# Reading a nanobody interface on an archaeal ParE toxin

The surface covered by this nanobody combines a strand near the target's N-terminus, a second strand bearing charged side chains, and parts of nearby helices. The target is the ParE toxin of an archaeal type II toxin-antitoxin system, parDE. All structures and binding outcomes here are computer predictions, not measurements.

Target sequence: MSYALIFDQKALKFLESLPKELRERILEKAAAAKHNPIHFFERLEKRSDYKLRVGDYRVIADINHALKRIEVTLIDHRKKVYKKLPKEK

Starting nanobody: QVQLQESGGGLVQPGGSLRLSCAASGSISGLNVMGWYRQTPGNQRELVATITRRGTTEYADSLKGRFTISRENAENTVYLQMNSLKPEDTAIYYCKYEVPLGSSISIAYWGQGTQVTVSS

Numbering runs sequentially along each chain, without an antibody scheme. The binder's CDR3 loop lies along target residues Leu5 to Gln9, pairing backbone to backbone as strands do in a sheet. Binder Ile105 rests against target Leu5 and Phe7, and binder Ile107 against helical Leu12. Binder Lys96 and Glu98 form salt bridges with target Glu71 and Arg69, respectively. In the framework, Gln44 hydrogen-bonds to target Ser48, and Trp110 to target Asp8 and Glu71.

Each candidate is built on, and compared with, the best design so far, called the template. Changes always refer to the binder and lie in CDR3 unless noted.

## 1. S104W, S106Y, A108Y

With S104W, S106Y and A108Y, predicted binding is much weaker. In the template, these small residues make backbone hydrogen bonds to target Leu5, Phe7 and Gln9. The candidate cannot be placed reliably, so its contacts are unknown. Aromatic rings at all three positions may crowd the paired strands.

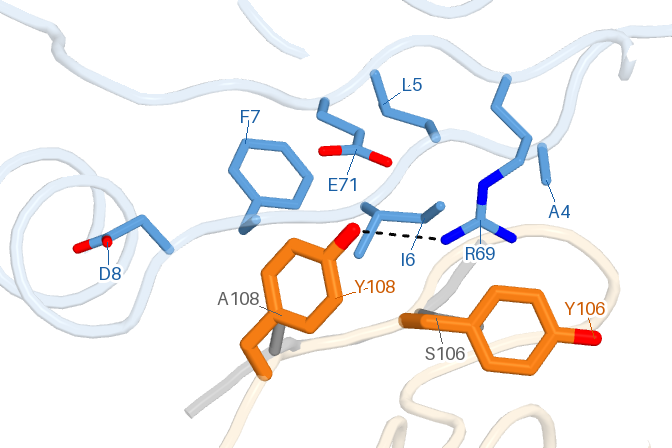
A108Y and S106Y near target Ile6, Phe7 and Asp8, with old side chains gray, new ones orange and target residues blue. In every panel, a dashed line is a polar contact in that particular model; a bond that most other predictions lack is treated as absent in the text.

## 2. K96N, S106P, I107W

K96N, S106P and I107W make predicted binding much weaker, with no dependable binding geometry. Asparagine cannot keep Lys96's salt bridge to target Glu71. Proline lacks the backbone NH used in strand pairing, and tryptophan needs more room than isoleucine beside target Leu12. Any of these could contribute.

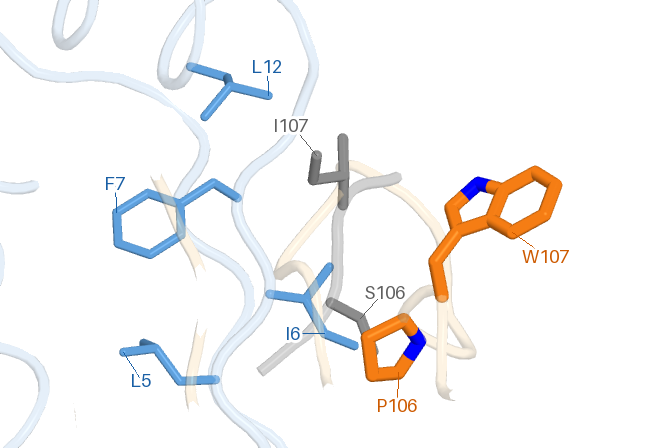
S106P and I107W beside target Leu5, Ile6, Phe7 and Leu12.

## 3. S104T, I105N, S106G

This candidate carries S104T, I105N and S106G, and its predicted binding is weaker. Thr104 preserves serine's bonds to target Leu5 and Lys34. Asn105 trades contact with target Leu5 and Phe7 for a hydrogen bond to Lys34, while Gly106 keeps the backbone pairing but loses contact with target Ile6. The lost nonpolar contact probably outweighs the new polar bond.

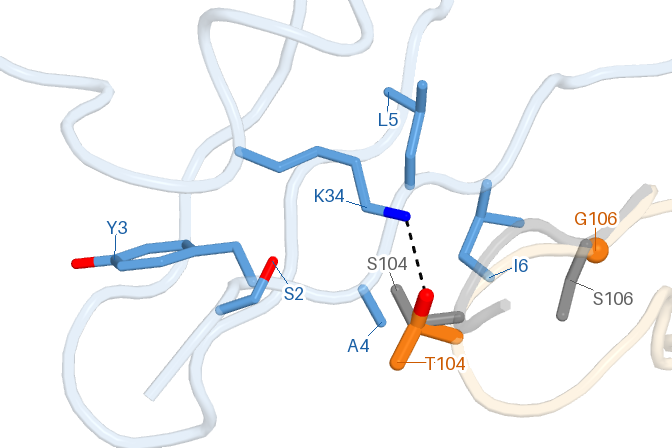
S104T and S106G near target Leu5, Ile6 and Lys34.

## 4. G30S, G102T, S106L

G30S in CDR1, together with G102T and S106L, makes predicted binding stronger. Positions 30 and 102 have no lasting target contact before or after. Leu106 keeps the backbone bonds to target Leu5 and Phe7 and offers target Ile6 a larger hydrophobic partner than serine did.

Nearby, binder Leu101 now reaches target Leu12. Binder Ser104 gives up its pairing with Leu5 and takes over from Ser103 a backbone hydrogen bond with target Lys34. Better nonpolar burial is a plausible explanation, though no change is isolated. All three enter the template.

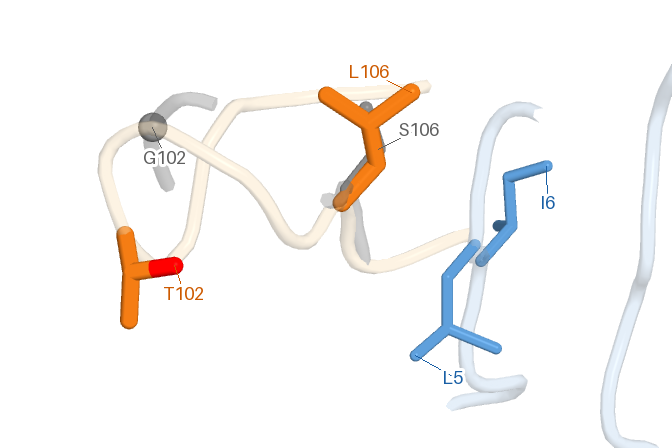
S106L and G102T with target Leu5 and Ile6.

## 5. I105G, I107S, Y109I

Predicted binding is much weaker after I105G, I107S and Y109I, and the arrangement of the complex is uncertain. The first two changes strip away the hydrophobic side chains that meet target Leu5, Phe7 and Leu12. The third removes the ring lying against target Gln9. Too little may remain to anchor the loop.

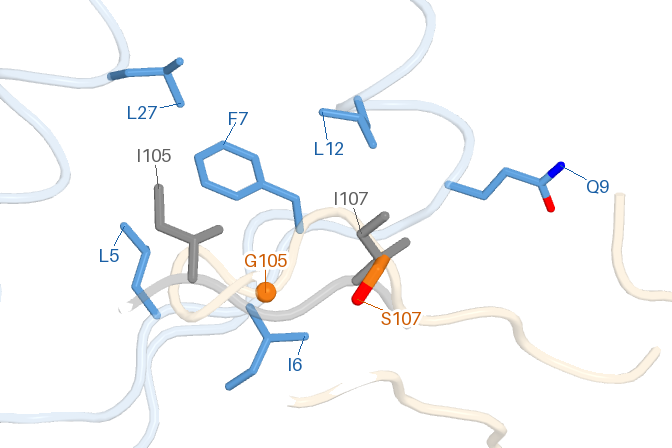
I107S and I105G overlaid on the template's pose, near target Leu5, Phe7 and Leu12.

## 6. S30G, S104V, A108D

Combining S30G in CDR1 with S104V and A108D gives much weaker predicted binding and no reliable placement. Position 30 merely returns to its original residue. Position 104, next to target Lys34, loses its hydroxyl. Aspartate at 108 would bring negative charge close to target Asp8 and Glu71, making repulsion a reasonable suspect.

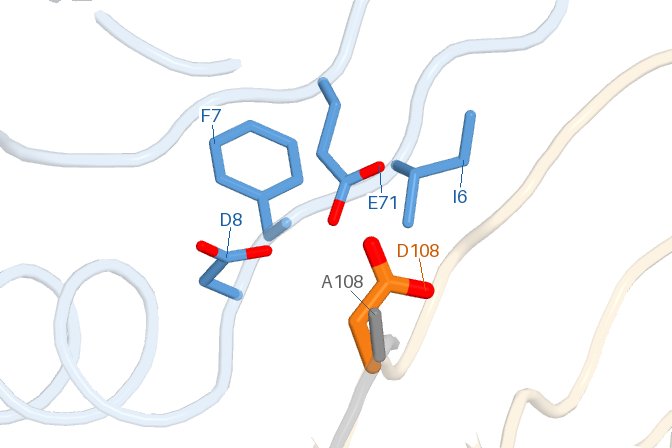
A108D overlaid on the template's pose, near target Asp8 and Glu71.

## 7. T52F, L106D, I107P

Here T52F in CDR2 joins L106D and I107P, and predicted binding is much weaker. Thr52 has no persistent target contact in the template. Aspartate would put a charge against hydrophobic target Ile6, and proline would constrain the paired strand while replacing the isoleucine on target Leu12. With no trustworthy structure for this candidate, these remain inferences.

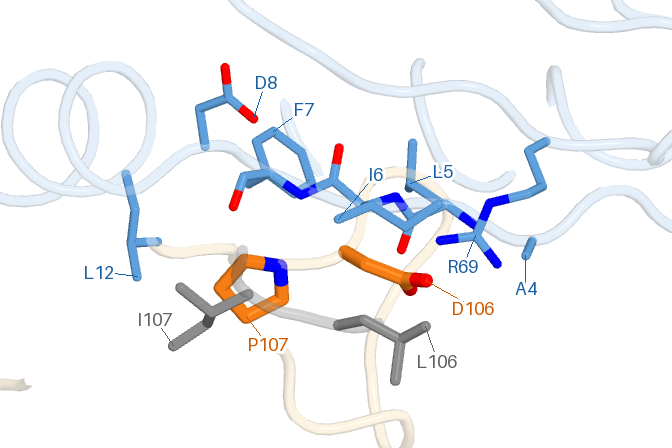
L106D and I107P overlaid on the template's pose, near target Ile6, Phe7 and Leu12.

## 8. S104T, I105T, Y109Q

S104T, I105T and Y109Q leave predicted binding much weaker. Thr104 bonds to target Leu5 and Lys34, and Gln109 still touches target Gln9. However, Thr105 reaches only Phe7, where isoleucine also covered Leu5, and binder Leu101 leaves target Leu12. As in candidate 3, extra hydrogen bonding seems not to repay lost hydrophobic contact.

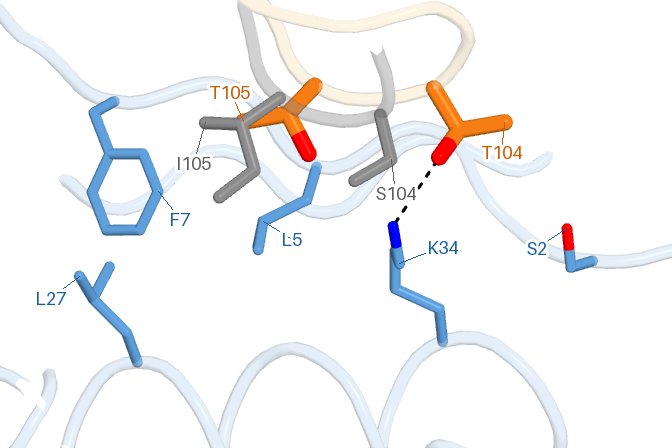
S104T and I105T near target Leu5, Phe7 and Lys34.

## 9. L101R, S104E, I107S

For L101R, S104E and I107S, the prediction is much weaker binding, with no settled position on the target. Binder Leu101 and Ile107 both cover target Leu12 in the template, and both become polar. Glu104 could in principle attract target Lys34, but any such benefit fails to rescue the combination.

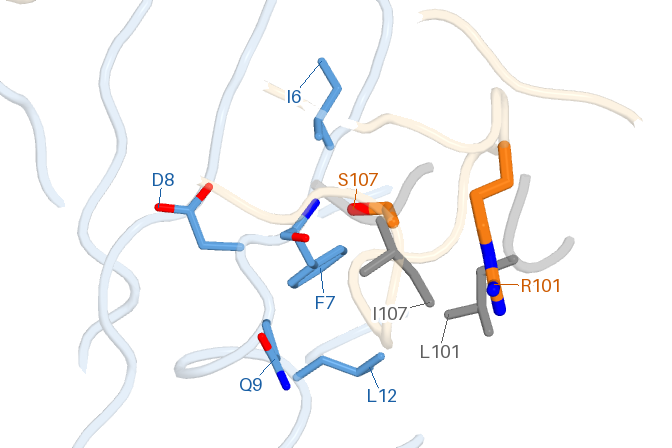
I107S and L101R overlaid on the template's pose, near target Phe7, Gln9 and Leu12.

## 10. A108R

On its own, A108R makes predicted binding stronger. Alanine contributes backbone bonds to target Phe7 and Gln9. Arginine keeps these, lies along target Ile6, and forms salt bridges with target Asp8 and Glu71.

There are costs: it approaches the like charge of target Arg69, and binder Lys96 and Trp110 lose their bonds to Glu71. The net gain belongs to this change, probably because a long, positive side chain suits the acidic pair. Arg108 joins the template.

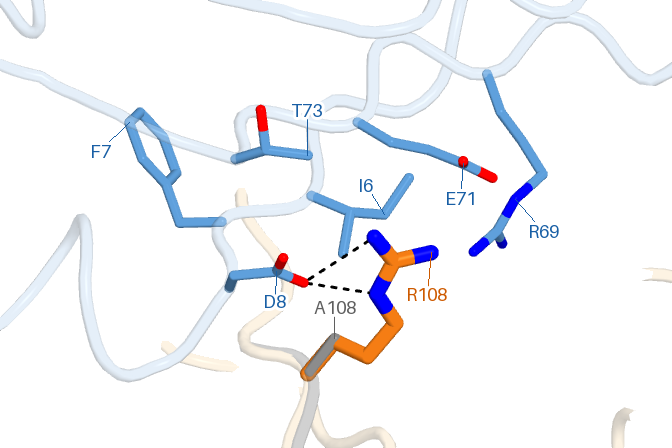
A108R among target Ile6, Asp8, Arg69 and Glu71.

## 11. S104D, I107Y, R108A

Predicted binding becomes weaker with S104D, I107Y and R108A. Asp104 forms a salt bridge with target Lys34 and pairs with Leu5. Tyr107 touches target Phe7 and Leu12, whereas this template's isoleucine touches Gln9 and Leu12. Ala108 gives up arginine's salt bridges, and binder Lys96 and Trp110 regain Glu71.

The binder also shifts, with Glu98 leaving target Ile6 and Leu101 leaving target Leu12. These losses may outweigh the gains.

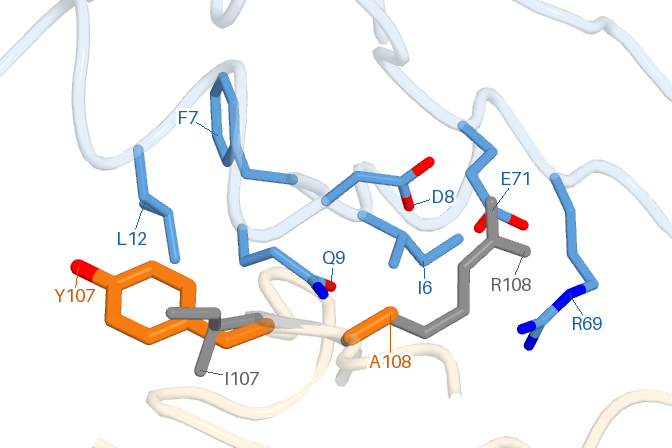
R108A and I107Y near target Phe7, Asp8, Leu12 and Glu71.

## 12. S104E, L106D, R108D

S104E, L106D and R108D together yield much weaker predicted binding, and the complex is poorly defined. Although position 104 neighbors positive target Lys34, the other new acids face less suitable surroundings. Asp106 replaces the leucine against target Ile6, and Asp108 would turn attraction to target Asp8 and Glu71 into repulsion.

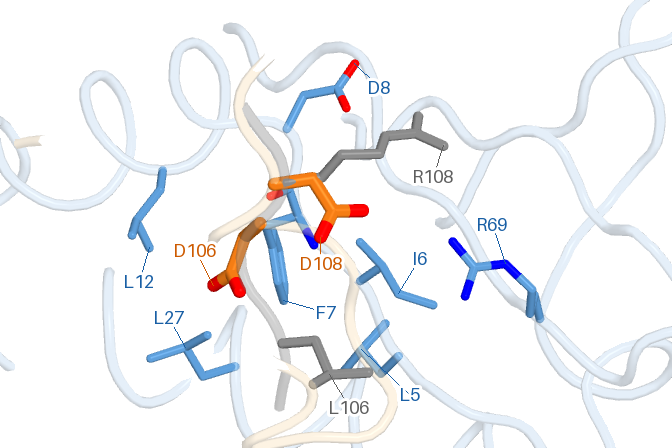
R108D and L106D overlaid on the template's pose, near target Ile6, Asp8 and Arg69.

## 13. I105K, I107S, Y109D

With I105K, I107S and Y109D, predicted binding is much weaker and no reliable arrangement emerges. The template's side chains here lie against target Leu5, Phe7, Gln9 and Leu12. Charged and polar replacements would be costly to remove from water and probably cover this largely nonpolar patch poorly.

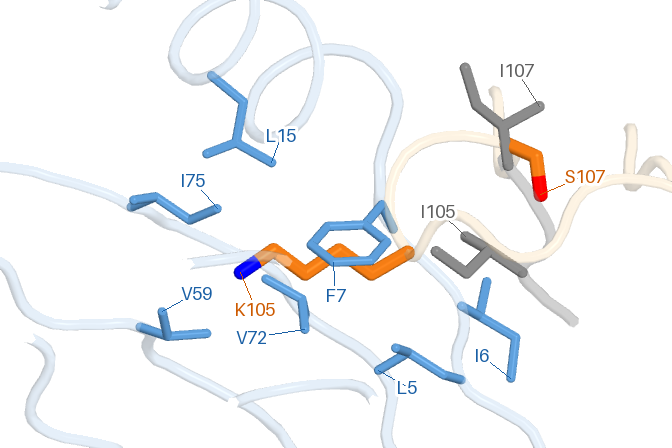
I107S and I105K overlaid on the template's pose, near target Leu5, Ile6 and Phe7.

## 14. T56S, L106D, I107P

T56S in CDR2, L106D and I107P give much weaker predicted binding, again without a dependable structure. Thr56 makes no sustained contact with the target. Candidate 7 has the same CDR3 pair with a different CDR2 change, so suspicion falls on disrupting the strand beside target Ile6 and Leu12. The effects of aspartate and proline cannot be separated.

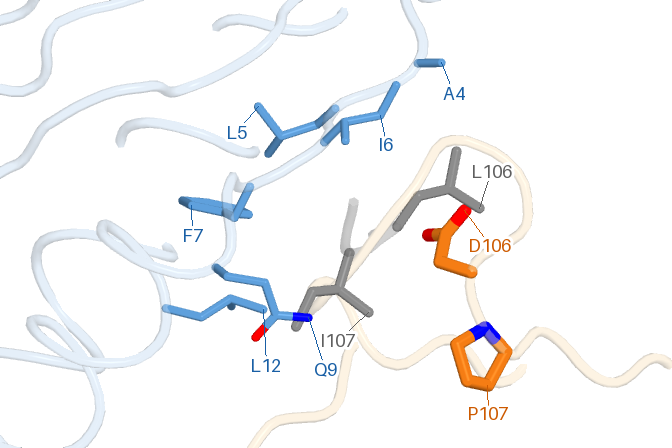
L106D and I107P near target Ile6, Phe7 and Leu12.

## 15. I107Y

The single change I107Y makes predicted binding much weaker. Tyrosine keeps contact with target Leu12 and exchanges Gln9 for Phe7. Binder Ser104 pairs with target Leu5 again, but Leu101 loses target Leu12 and Glu98 loses target Ile6, as in candidate 11. In this template, the larger ring appears to be accommodated at its neighbors' expense.

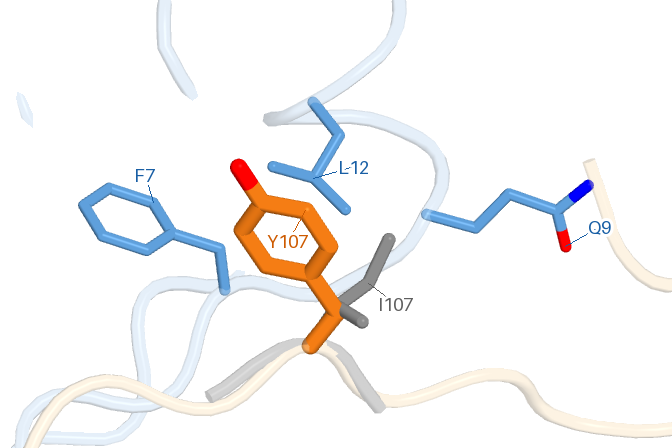
I107Y beside target Phe7, Gln9 and Leu12.

## 16. E98D, I107N, R108D

After E98D, I107N and R108D, predicted binding is much weaker, and the binder's placement is unclear. The shorter Asp98 may struggle to reach target Arg69, while Asn107 offers a polar group to target Leu12. Asp108 again faces the target's acidic pair. Every candidate carrying it so far fares badly, though always alongside other changes.

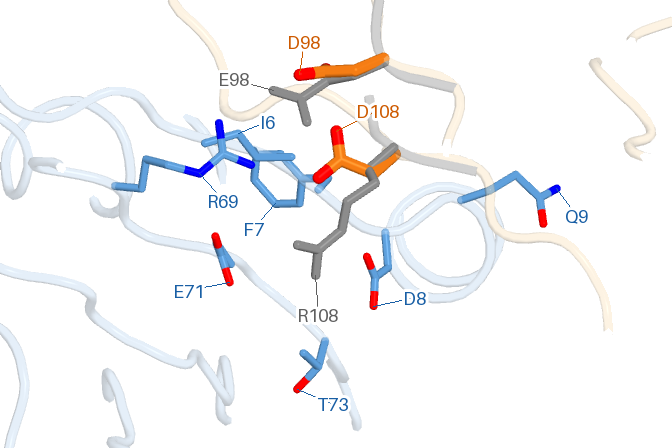
R108D and E98D overlaid on the template's pose, near target Asp8, Arg69 and Glu71.

## 17. E98T, I105P, Y109F

A candidate with E98T, I105P and Y109F shows much weaker predicted binding and no credible docking arrangement. Threonine removes the charge that pairs with target Arg69. Proline may distort the strand where isoleucine meets target Leu5 and Phe7. Phenylalanine retains a ring for target Gln9 and looks the mildest change, but it is not tested alone.

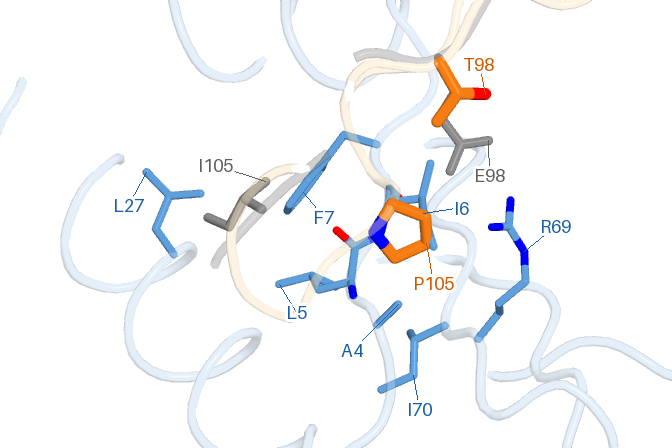
I105P and E98T overlaid on the template's pose, near target Leu5, Phe7 and Arg69.

## 18. V99A, I107Y, R108A

V99A, I107Y and R108A make predicted binding stronger. Neither valine nor alanine at 99 holds a target contact. Tyr107 rests on target Leu12, dropping isoleucine's contact with Gln9, and this time binder Leu101 stays on Leu12 too. Ala108 keeps its backbone bonds but loses arginine's salt bridges. Binder Lys96 and Trp110 recover target Glu71, and Trp110 adds a backbone hydrogen bond with target Gln9.

Candidate 11 shares the changes at 107 and 108, but has Val99 and Asp104. Perhaps the smaller Ala99 lets the loop accommodate tyrosine, although the contacts do not establish this and position 104 also differs. All three changes pass into the template.

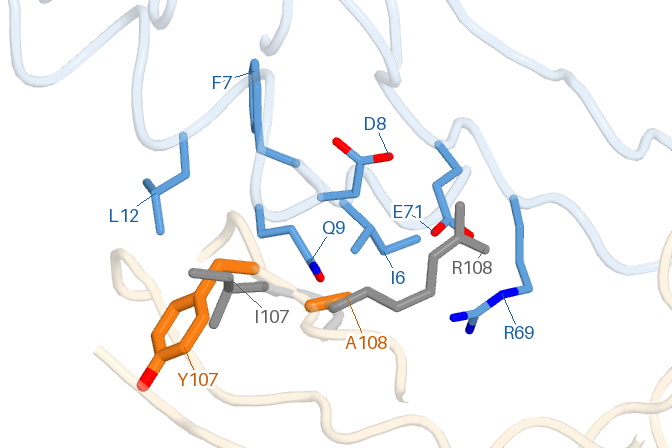
R108A and I107Y near target Gln9, Leu12 and Glu71.

## 19. L101Y, S104N, L106Q

With L101Y, S104N and L106Q, predicted binding is weaker. Tyr101 extends its contact from target Leu12 to Leu27, and Asn104 retains the backbone bond with target Lys34. Gln106 keeps both the strand pairing and the contact with target Ile6. The contacts alone do not explain the decline, though polar glutamine may suit Ile6 less well than leucine does.

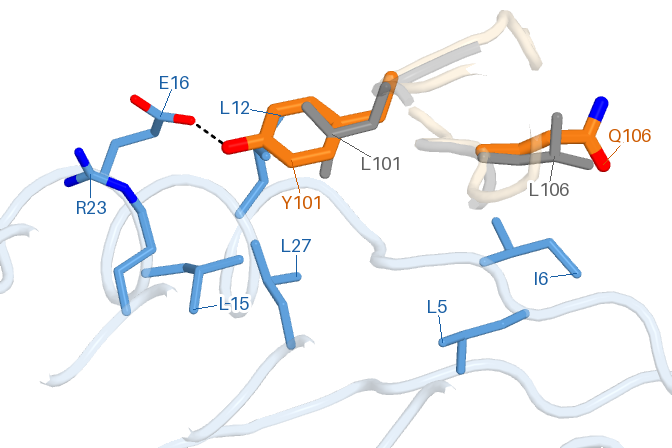
L106Q and L101Y near target Ile6, Leu12 and Leu27.

## What this target wants from a binder

Candidate 18 is the best design overall. It differs from the start by G30S, V99A, G102T, S106L and I107Y. Its interface is modelled with confidence, and its predicted binding is much stronger than that of the starting nanobody.

Final sequence: QVQLQESGGGLVQPGGSLRLSCAASGSISSLNVMGWYRQTPGNQRELVATITRRGTTEYADSLKGRFTISRENAENTVYLQMNSLKPEDTAIYYCKYEAPLTSSILYAYWGQGTQVTVSS

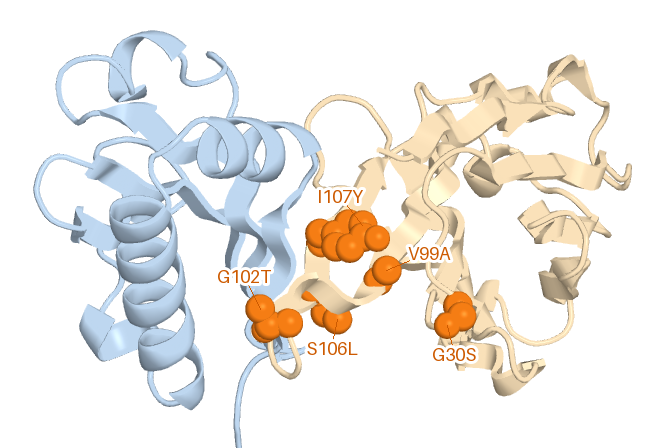
The final complex, with the target pale blue, the binder pale orange and side chains that differ from the start as orange spheres.

The predictions favor a CDR3 strand whose backbone at 106 and 108 pairs with target Leu5, Phe7 and Gln9, supported by hydrophobic side chains. Binder Ile105 covers target Leu5 and Phe7, and Leu106 meets Ile6. Binder Leu101, Tyr107 and Tyr109 gather around target Leu12, with Tyr109 also on Gln9. Tyrosine at 107 depends on context: it succeeds only alongside Ala99 and Ala108, with Leu101 still in contact.

Around this core, the favored design has positive Lys96 and the hydrogen-bonding Trp110 facing target Glu71, negative Glu98 facing Arg69, and small, polar Ser104 beside Lys34. Position 108 can use arginine to engage target Asp8 and Glu71, or alanine, which leaves Glu71 to other binder residues.

The predictions disfavor combinations that put proline in the paired strand, acids at 106 or 108, or small or polar residues at 105 and 107. Most of these changes are tested only in groups, so the overall pattern is firmer than the verdict on any one residue.